The target was an HTH dtxR-type domain-containing protein from Bacillota.

Target sequence: MELRASGEDYLEAVLVLDQSMEQVRAIDVAQYLGFAKTSVSHGLRLLREGGFLDRDAAGYLHLTEIGRETAEKIYARHCFFAQWLTGAGIDPETAERDACRMEHAISEESFRILMKALEKR

Starting binder sequence: NRRSAEARRRYINALASHREQQRAGRRQIRRAIREGKSPEAVRALIREFRETVRRNRAELRRLQREILQ

Folding the sequences together gives this model.
Amino acid sequence: MELRASGEDYLEAVLVLDQSMEQVRAIDVAQYLGFAKTSVSHGLRLLREGGFLDRDAAGYLHLTEIGRETAEKIYARHCFFAQWLTGAGIDPETAERDACRMEHAISEESFRILMKALEKR
Amino acid sequence: NRRSAEARRRYINALASHREQQRAGRRQIRRAIREGKSPEAVRALIREFRETVRRNRAELRRLQREILQ
Repeated sequence: MELRASGEDYLEAVLVLDQSMEQVRAIDVAQYLGFAKTSVSHGLRLLREGGFLDRDAAGYLHLTEIGRETAEKIYARHCFFAQWLTGAGIDPETAERDACRMEHAISEESFRILMKALEKR
Repeated sequence: NRRSAEARRRYINALASHREQQRAGRRQIRRAIREGKSPEAVRALIREFRETVRRNRAELRRLQREILQ
């Protein structure tokens, strides 16, 4: 299942928060992203139904193996675009902002093909 | 009437300012991760960001109370 941009943001938020917290809840994701808890809870439910997240009996969120792998792939897209833009001469702050937008605009399949095409040059 | 309009203006301005600050903070965290900063440095940035969010929410609650008086 291909994630929408909002789903990718939620998944990344869990990955980021997990680095500083032992236990991540829906309210923590909502506070990090600045979204209403009801909207975040809906998006997190879709991620659970898709197999990207688990929620235990206490309500804590855990990345599944697939969820972690997906979040890492999204991060790899970000890194590629940020480096490509700075290598082209774009200032670092603009490159970071644009890379954040570009990473959600492209599917993983298209990104993989693009990477292969650029490596031939 | 004038007081209420002024309180509403302060609330709207604070909200806009907080949104910009928080977007920039999330970009800073993502950049630190991308650049391979130490786990300790990334955790410190996340803690600082969460504290900023808490202070911003407290400010908005104070301003909202001023609107309601």

All structures and outcomes described here were computed by a model, and none was measured experimentally.

## Step 1: I33M/R50K

I33M/R50K was predicted to improve binding and was carried forward. The starting binder had no reliable placement on the target. Now Met33, in binder helix 1, lay against target Val16, Gln19 and Tyr75, while Lys50, in helix 2, formed a salt bridge with target Asp28. Either the largely hydrophobic packing or the charge pairing could have helped.

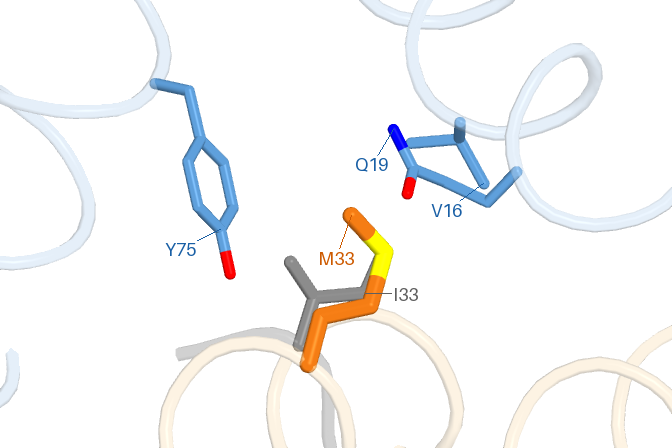
I33M beside target Val16, Gln19 and Tyr75, with the old side chain gray, the new one orange and target residues blue. These views use one predicted model apiece and draw its polar contacts as dashes; some don't hold up in repeat predictions, and the text doesn't count them.

## Step 2: M33R

M33R was strongly disfavored by the calculation and dropped. The model could no longer place the binder reliably, probably because a charged group suited the patch around target Val16 and Tyr75 less than nonpolar methionine did.

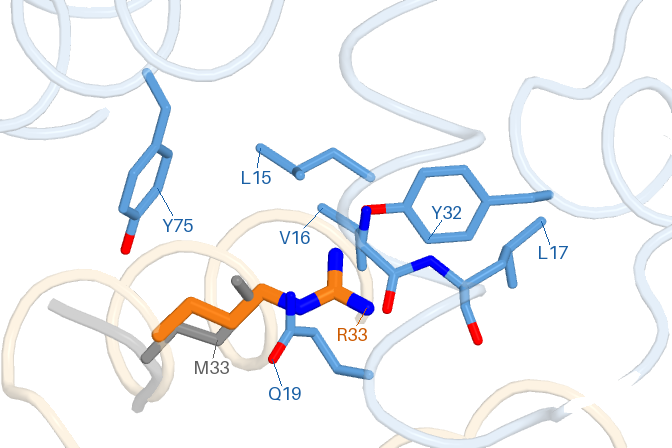
M33R overlaid on the earlier pose, near target Val16, Gln19 and Tyr75.

## Step 3: M33K

With M33K, predicted affinity decreased sharply, so Met33 stayed. The binding mode again became uncertain. Lysine is unbranched and flexible like methionine, which suggested that charge was the problem here.

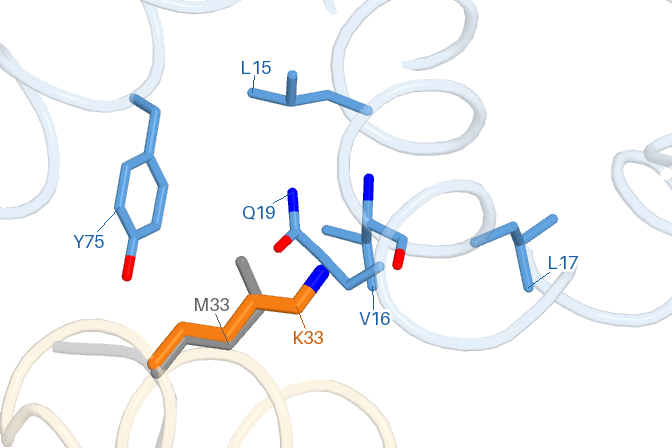
M33K overlaid on the earlier pose, beside target Val16, Gln19 and Tyr75.

## Step 4: I29V/P39K/F49L

I29V/P39K/F49L gave a predicted gain and became the best design so far. Val29 in helix 1 settled against target Tyr32, which isoleucine had only grazed. In helix 2, Leu49 kept phenylalanine's contact with that ring, and Lys39 just reached target Gln19.

Elsewhere, binder Ile46, Lys50 and Val53 gained packing against target Leu17, Gln31 and Gly34, respectively. Binder Arg26 lost a hydrogen bond to the target Tyr32 backbone, and Met33 left target Gln19. The smaller side chains may have let helix 2 sit closer, though no substitution was tested alone.

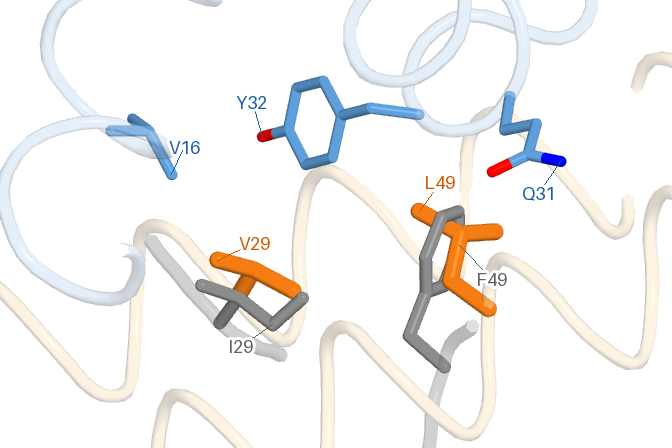
I29V/F49L with target Val16, Gln31 and Tyr32.

## Step 5: M33R/K50R

M33R/K50R made the design far less likely to bind, by the model, and was discarded. No dependable complex emerged. Arginine could in principle have kept Lys50's pairing with target Asp28, whereas M33R had already been damaging alone and was the likelier cause.

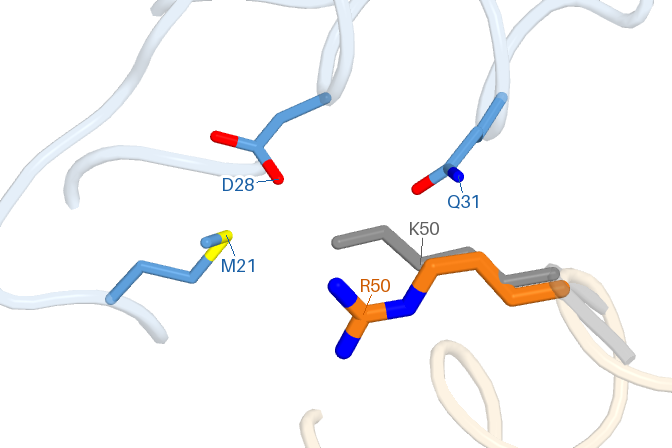
K50R overlaid on the earlier pose, near target Met21, Asp28 and Gln31.

## Step 6: R57H

R57H left predicted affinity about the same and was not adopted. In helix 2, arginine's hydrogen bond to the target Phe35 backbone gave way to histidine's glancing contact with target Gly34. That bond apparently contributed little.

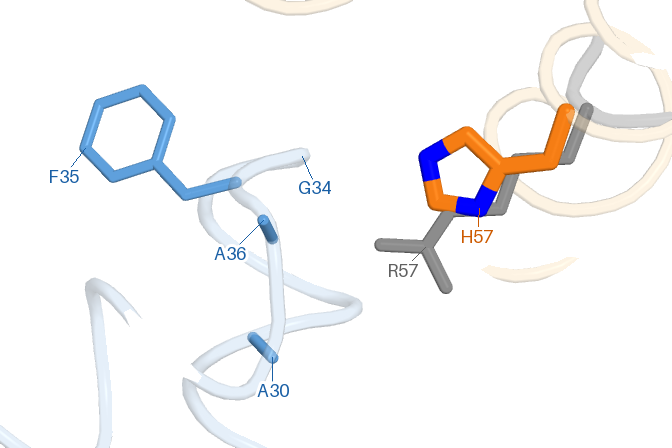
R57H beside target Ala30, Gly34 and Phe35.

## Step 7: R26V/R27K

R26V/R27K brought a large predicted loss, and both helix 1 arginines stayed. Arg26 had rested on target Tyr32 and Leu33, hydrogen-bonding to the latter's backbone. Arg27 had paired with target Glu93 and lain along Glu96, Arg97 and Cys100. The variant had no reliable placement, perhaps because valine's side chain cannot hydrogen-bond, although lysine's shorter reach could also have mattered.

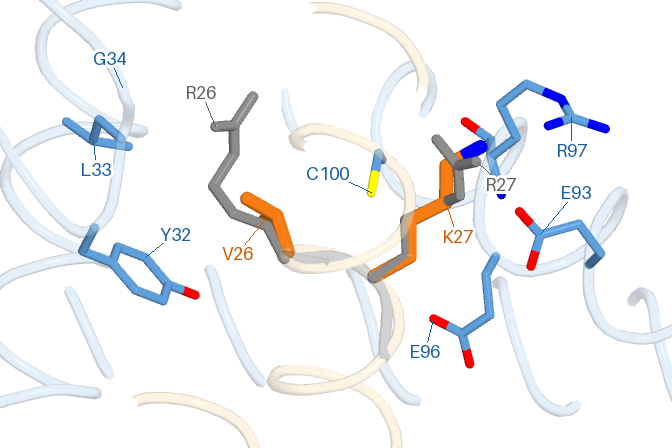
R26V/R27K overlaid on the earlier pose, near target Tyr32, Leu33, Glu93 and Glu96.

## Step 8: L15D

The calculation favored L15D, and it was kept. Neither leucine nor aspartate at this helix 1 position touched the target consistently, so the contacts did not explain the gain.

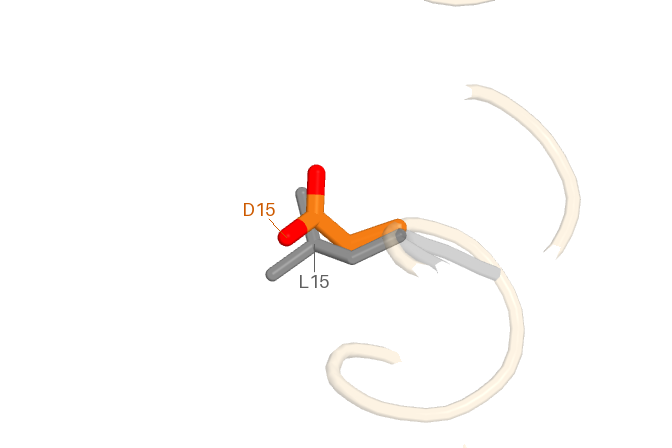
L15D, with no target residue close enough to draw.

## Step 9: R27G/R30E/K39H

R27G/R30E/K39H was predicted to impair binding severely and was set aside. The binder's position became uncertain. Arg30 in helix 1 had formed salt bridges with target Glu12 and Glu103, which would probably repel glutamate. Glycine also removed Arg27's side chain and may have weakened the helix, while Lys39 had little contact to lose.

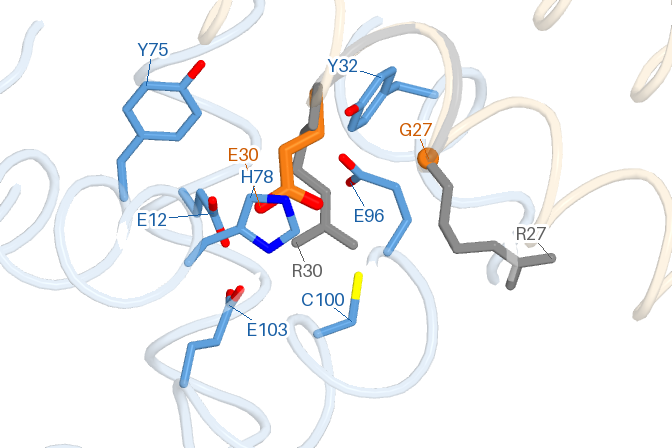
R27G/R30E overlaid on the earlier pose, near target Glu12, Glu96 and Glu103.

## Step 10: R54Q

R54Q made no appreciable difference to predicted binding, and Arg54 remained. This helix 2 arginine had no consistent partner, and glutamine only brushed target Gln31, as might be expected at an interface's edge.

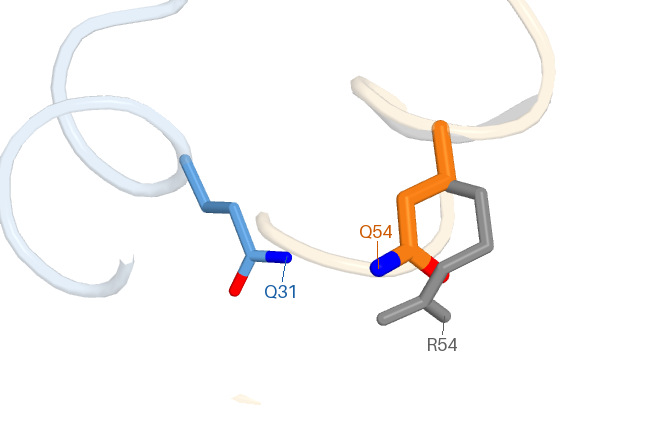
R54Q beside target Gln31.

## Step 11: R34P/V53L

Predicted affinity decreased greatly with R34P/V53L, which was rejected. Arg34 in helix 1 had made a backbone hydrogen bond to target Tyr75, a salt bridge with Glu96, and packing contacts with Cys79, Ala82 and Gln83. The variant could not be placed reliably. Proline lacks both charge and reach and can distort a helix, though Leu53 might also have crowded target Gln31 and Gly34.

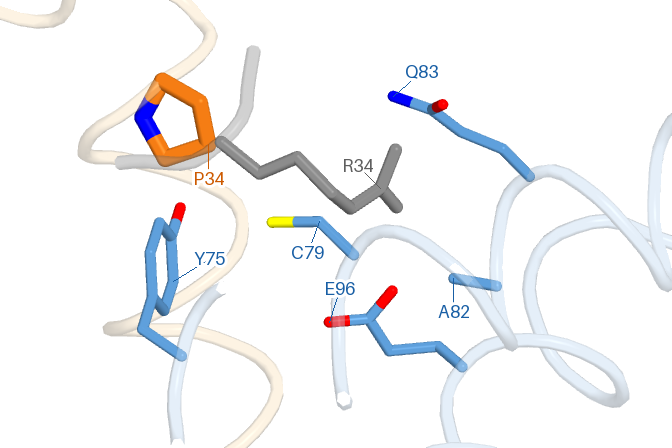
R34P with target Tyr75, Cys79, Gln83 and Glu96.

## Step 12: R57W

R57W made the design more likely to bind, by the model, and was carried forward. Tryptophan traded the hydrogen bond to target Phe35 for packing against target Ala30, Gln31 and Gly34. Its broad ring system probably covered surface that the smaller histidine had scarcely reached.

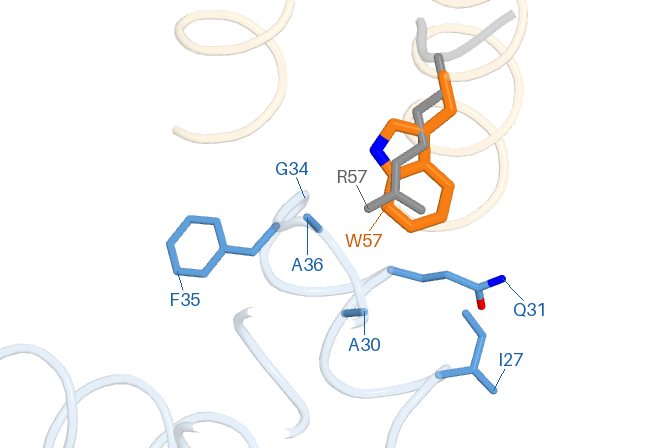
R57W beside target Ala30, Gln31, Gly34 and Phe35.

## Step 13: R34K/I46L/W57Y

R34K/I46L/W57Y was heavily disfavored by the calculation and not kept. Although each substitution was conservative, no convincing binding mode remained. Lysine may have failed to span Arg34's partners, leucine changed the shape facing target Leu17, and tyrosine offered less ring surface than tryptophan. Their effects could not be separated.

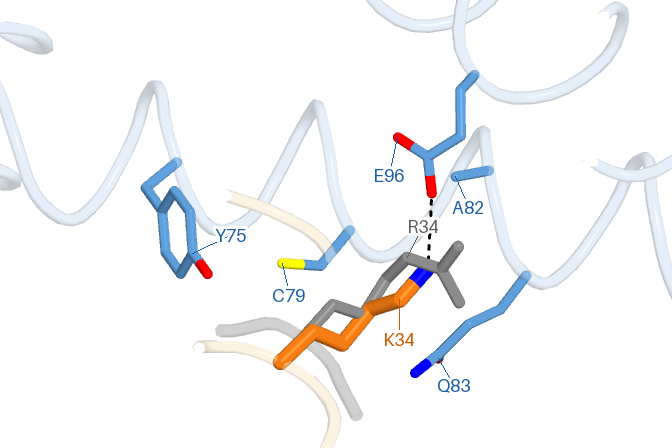
R34K with target Tyr75, Cys79, Gln83 and Glu96.

## Step 14: R10A

The calculation was essentially indifferent to R10A, so Arg10 stayed. Neither side chain at this helix 1 position engaged the target steadily. Binder Arg30 gained a backbone hydrogen bond to target Tyr75, without evident benefit.

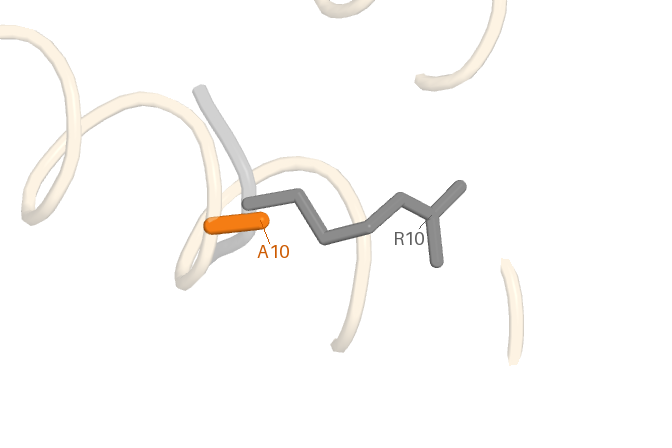
R10A, with no target residue near enough to show.

## Step 15: R26E/R30W/R31S

R26E/R30W/R31S produced a steep predicted loss and was dropped. The model no longer settled on a complex. Arg26 had hydrogen-bonded to the target Leu33 backbone and Arg31 had lain against target Pro92 and Glu96, although Arg30 made only light contacts in this comparison. Removing so much positive charge near target glutamates plausibly hurt, as might tryptophan's bulk.

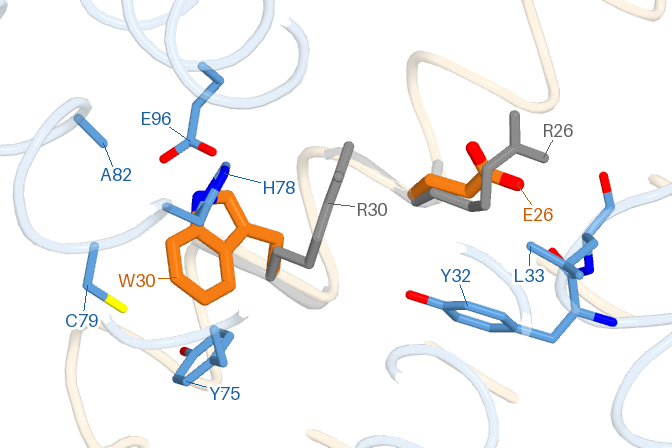
R26E/R30W overlaid on the earlier pose, near target Tyr32, Leu33, Tyr75 and His78.

## Step 16: Q22S/R43L

Predicted affinity increased with Q22S/R43L, and both were retained. In helix 2, Leu43 rested against target Ser20, replacing arginine's hydrogen bond to that residue's backbone. Ser22 in helix 1, like glutamine before it, only skimmed the target. Binder Trp57 also exchanged target Gly34 for Ile27. Better nonpolar packing may have helped, but neither substitution was isolated.

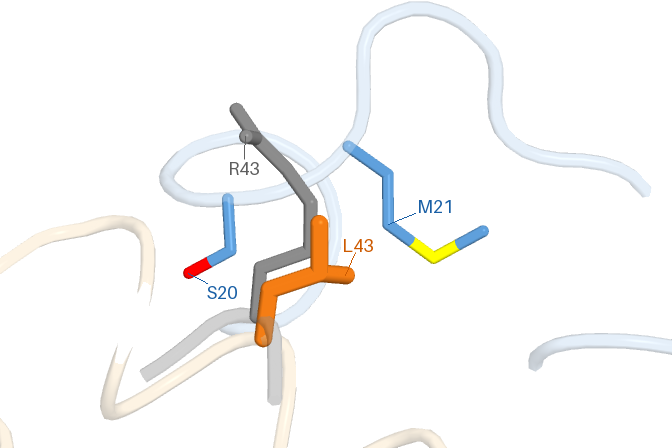
R43L beside target Ser20 and Met21.

## Step 17: R27F/R30M

R27F/R30M was predicted to impair binding relative to the best design so far and was not adopted. Phe27 kept contact with target Glu96 and Arg97, added Cys100 and removed a like-charge pairing with Arg97. Met30 lay against target Tyr75 and His78, giving up the salt bridges to Glu12 and Glu103, and binder Arg34 lost its backbone hydrogen bond to target Tyr75. The lost polar interactions seemingly outweighed the new packing.

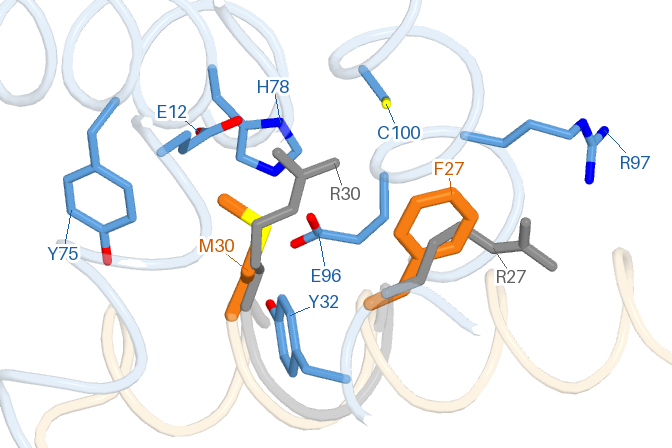
R27F/R30M with target Glu12, Tyr75, His78, Glu96 and Arg97.

## The final design

The overall best came from step 16 and carried L15D/Q22S/I29V/I33M/P39K/R43L/F49L/R50K/R57W. By the model, it was far more likely to bind than the starting design, and its interface was confidently predicted.

Final binder sequence: NRRSAEARRRYINADASHREQSRAGRRQVRRAMREGKSKEAVLALIRELKETVRRNWAELRRLQREILQ

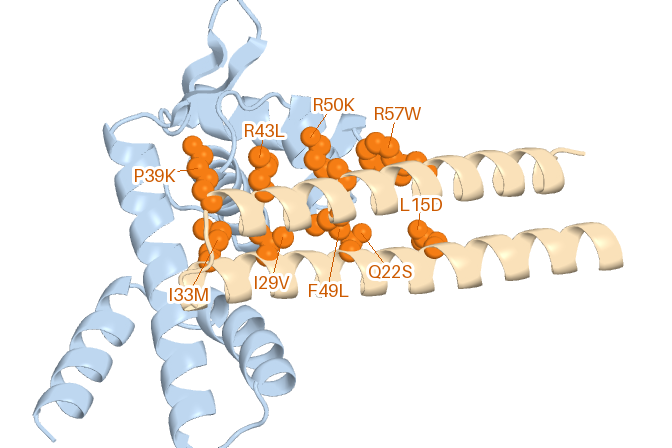
The final complex, with the target pale blue, the binder pale orange and side chains that differ from the start as orange spheres.

## What the predictions favored

On binder helix 1, the predictions favored keeping arginines: Arg30 at target Glu12 and Glu103, Arg34 at target Tyr75 and Glu96, Arg27 and Arg31 alongside that same glutamate, and Arg26 at the target Leu33 backbone. These were only changed in combinations, so their individual importance remained uncertain. Position 33 was best served by uncharged methionine against target Val16 and Tyr75.

The favored designs also set aliphatic Val29 and Leu49 against target Tyr32. Along helix 2, Leu43, Ile46 and Val53 met target Ser20, Leu17 and Gln31, respectively, Lys50 paired with target Asp28, and the large aromatic Trp57 covered target Ile27, Ala30, Gln31 and Lys37. Binder Asp15 was favored without any steady contact.

The predictions argued against a positive charge at binder position 33, and against combinations that replaced the interface arginines, even with lysine.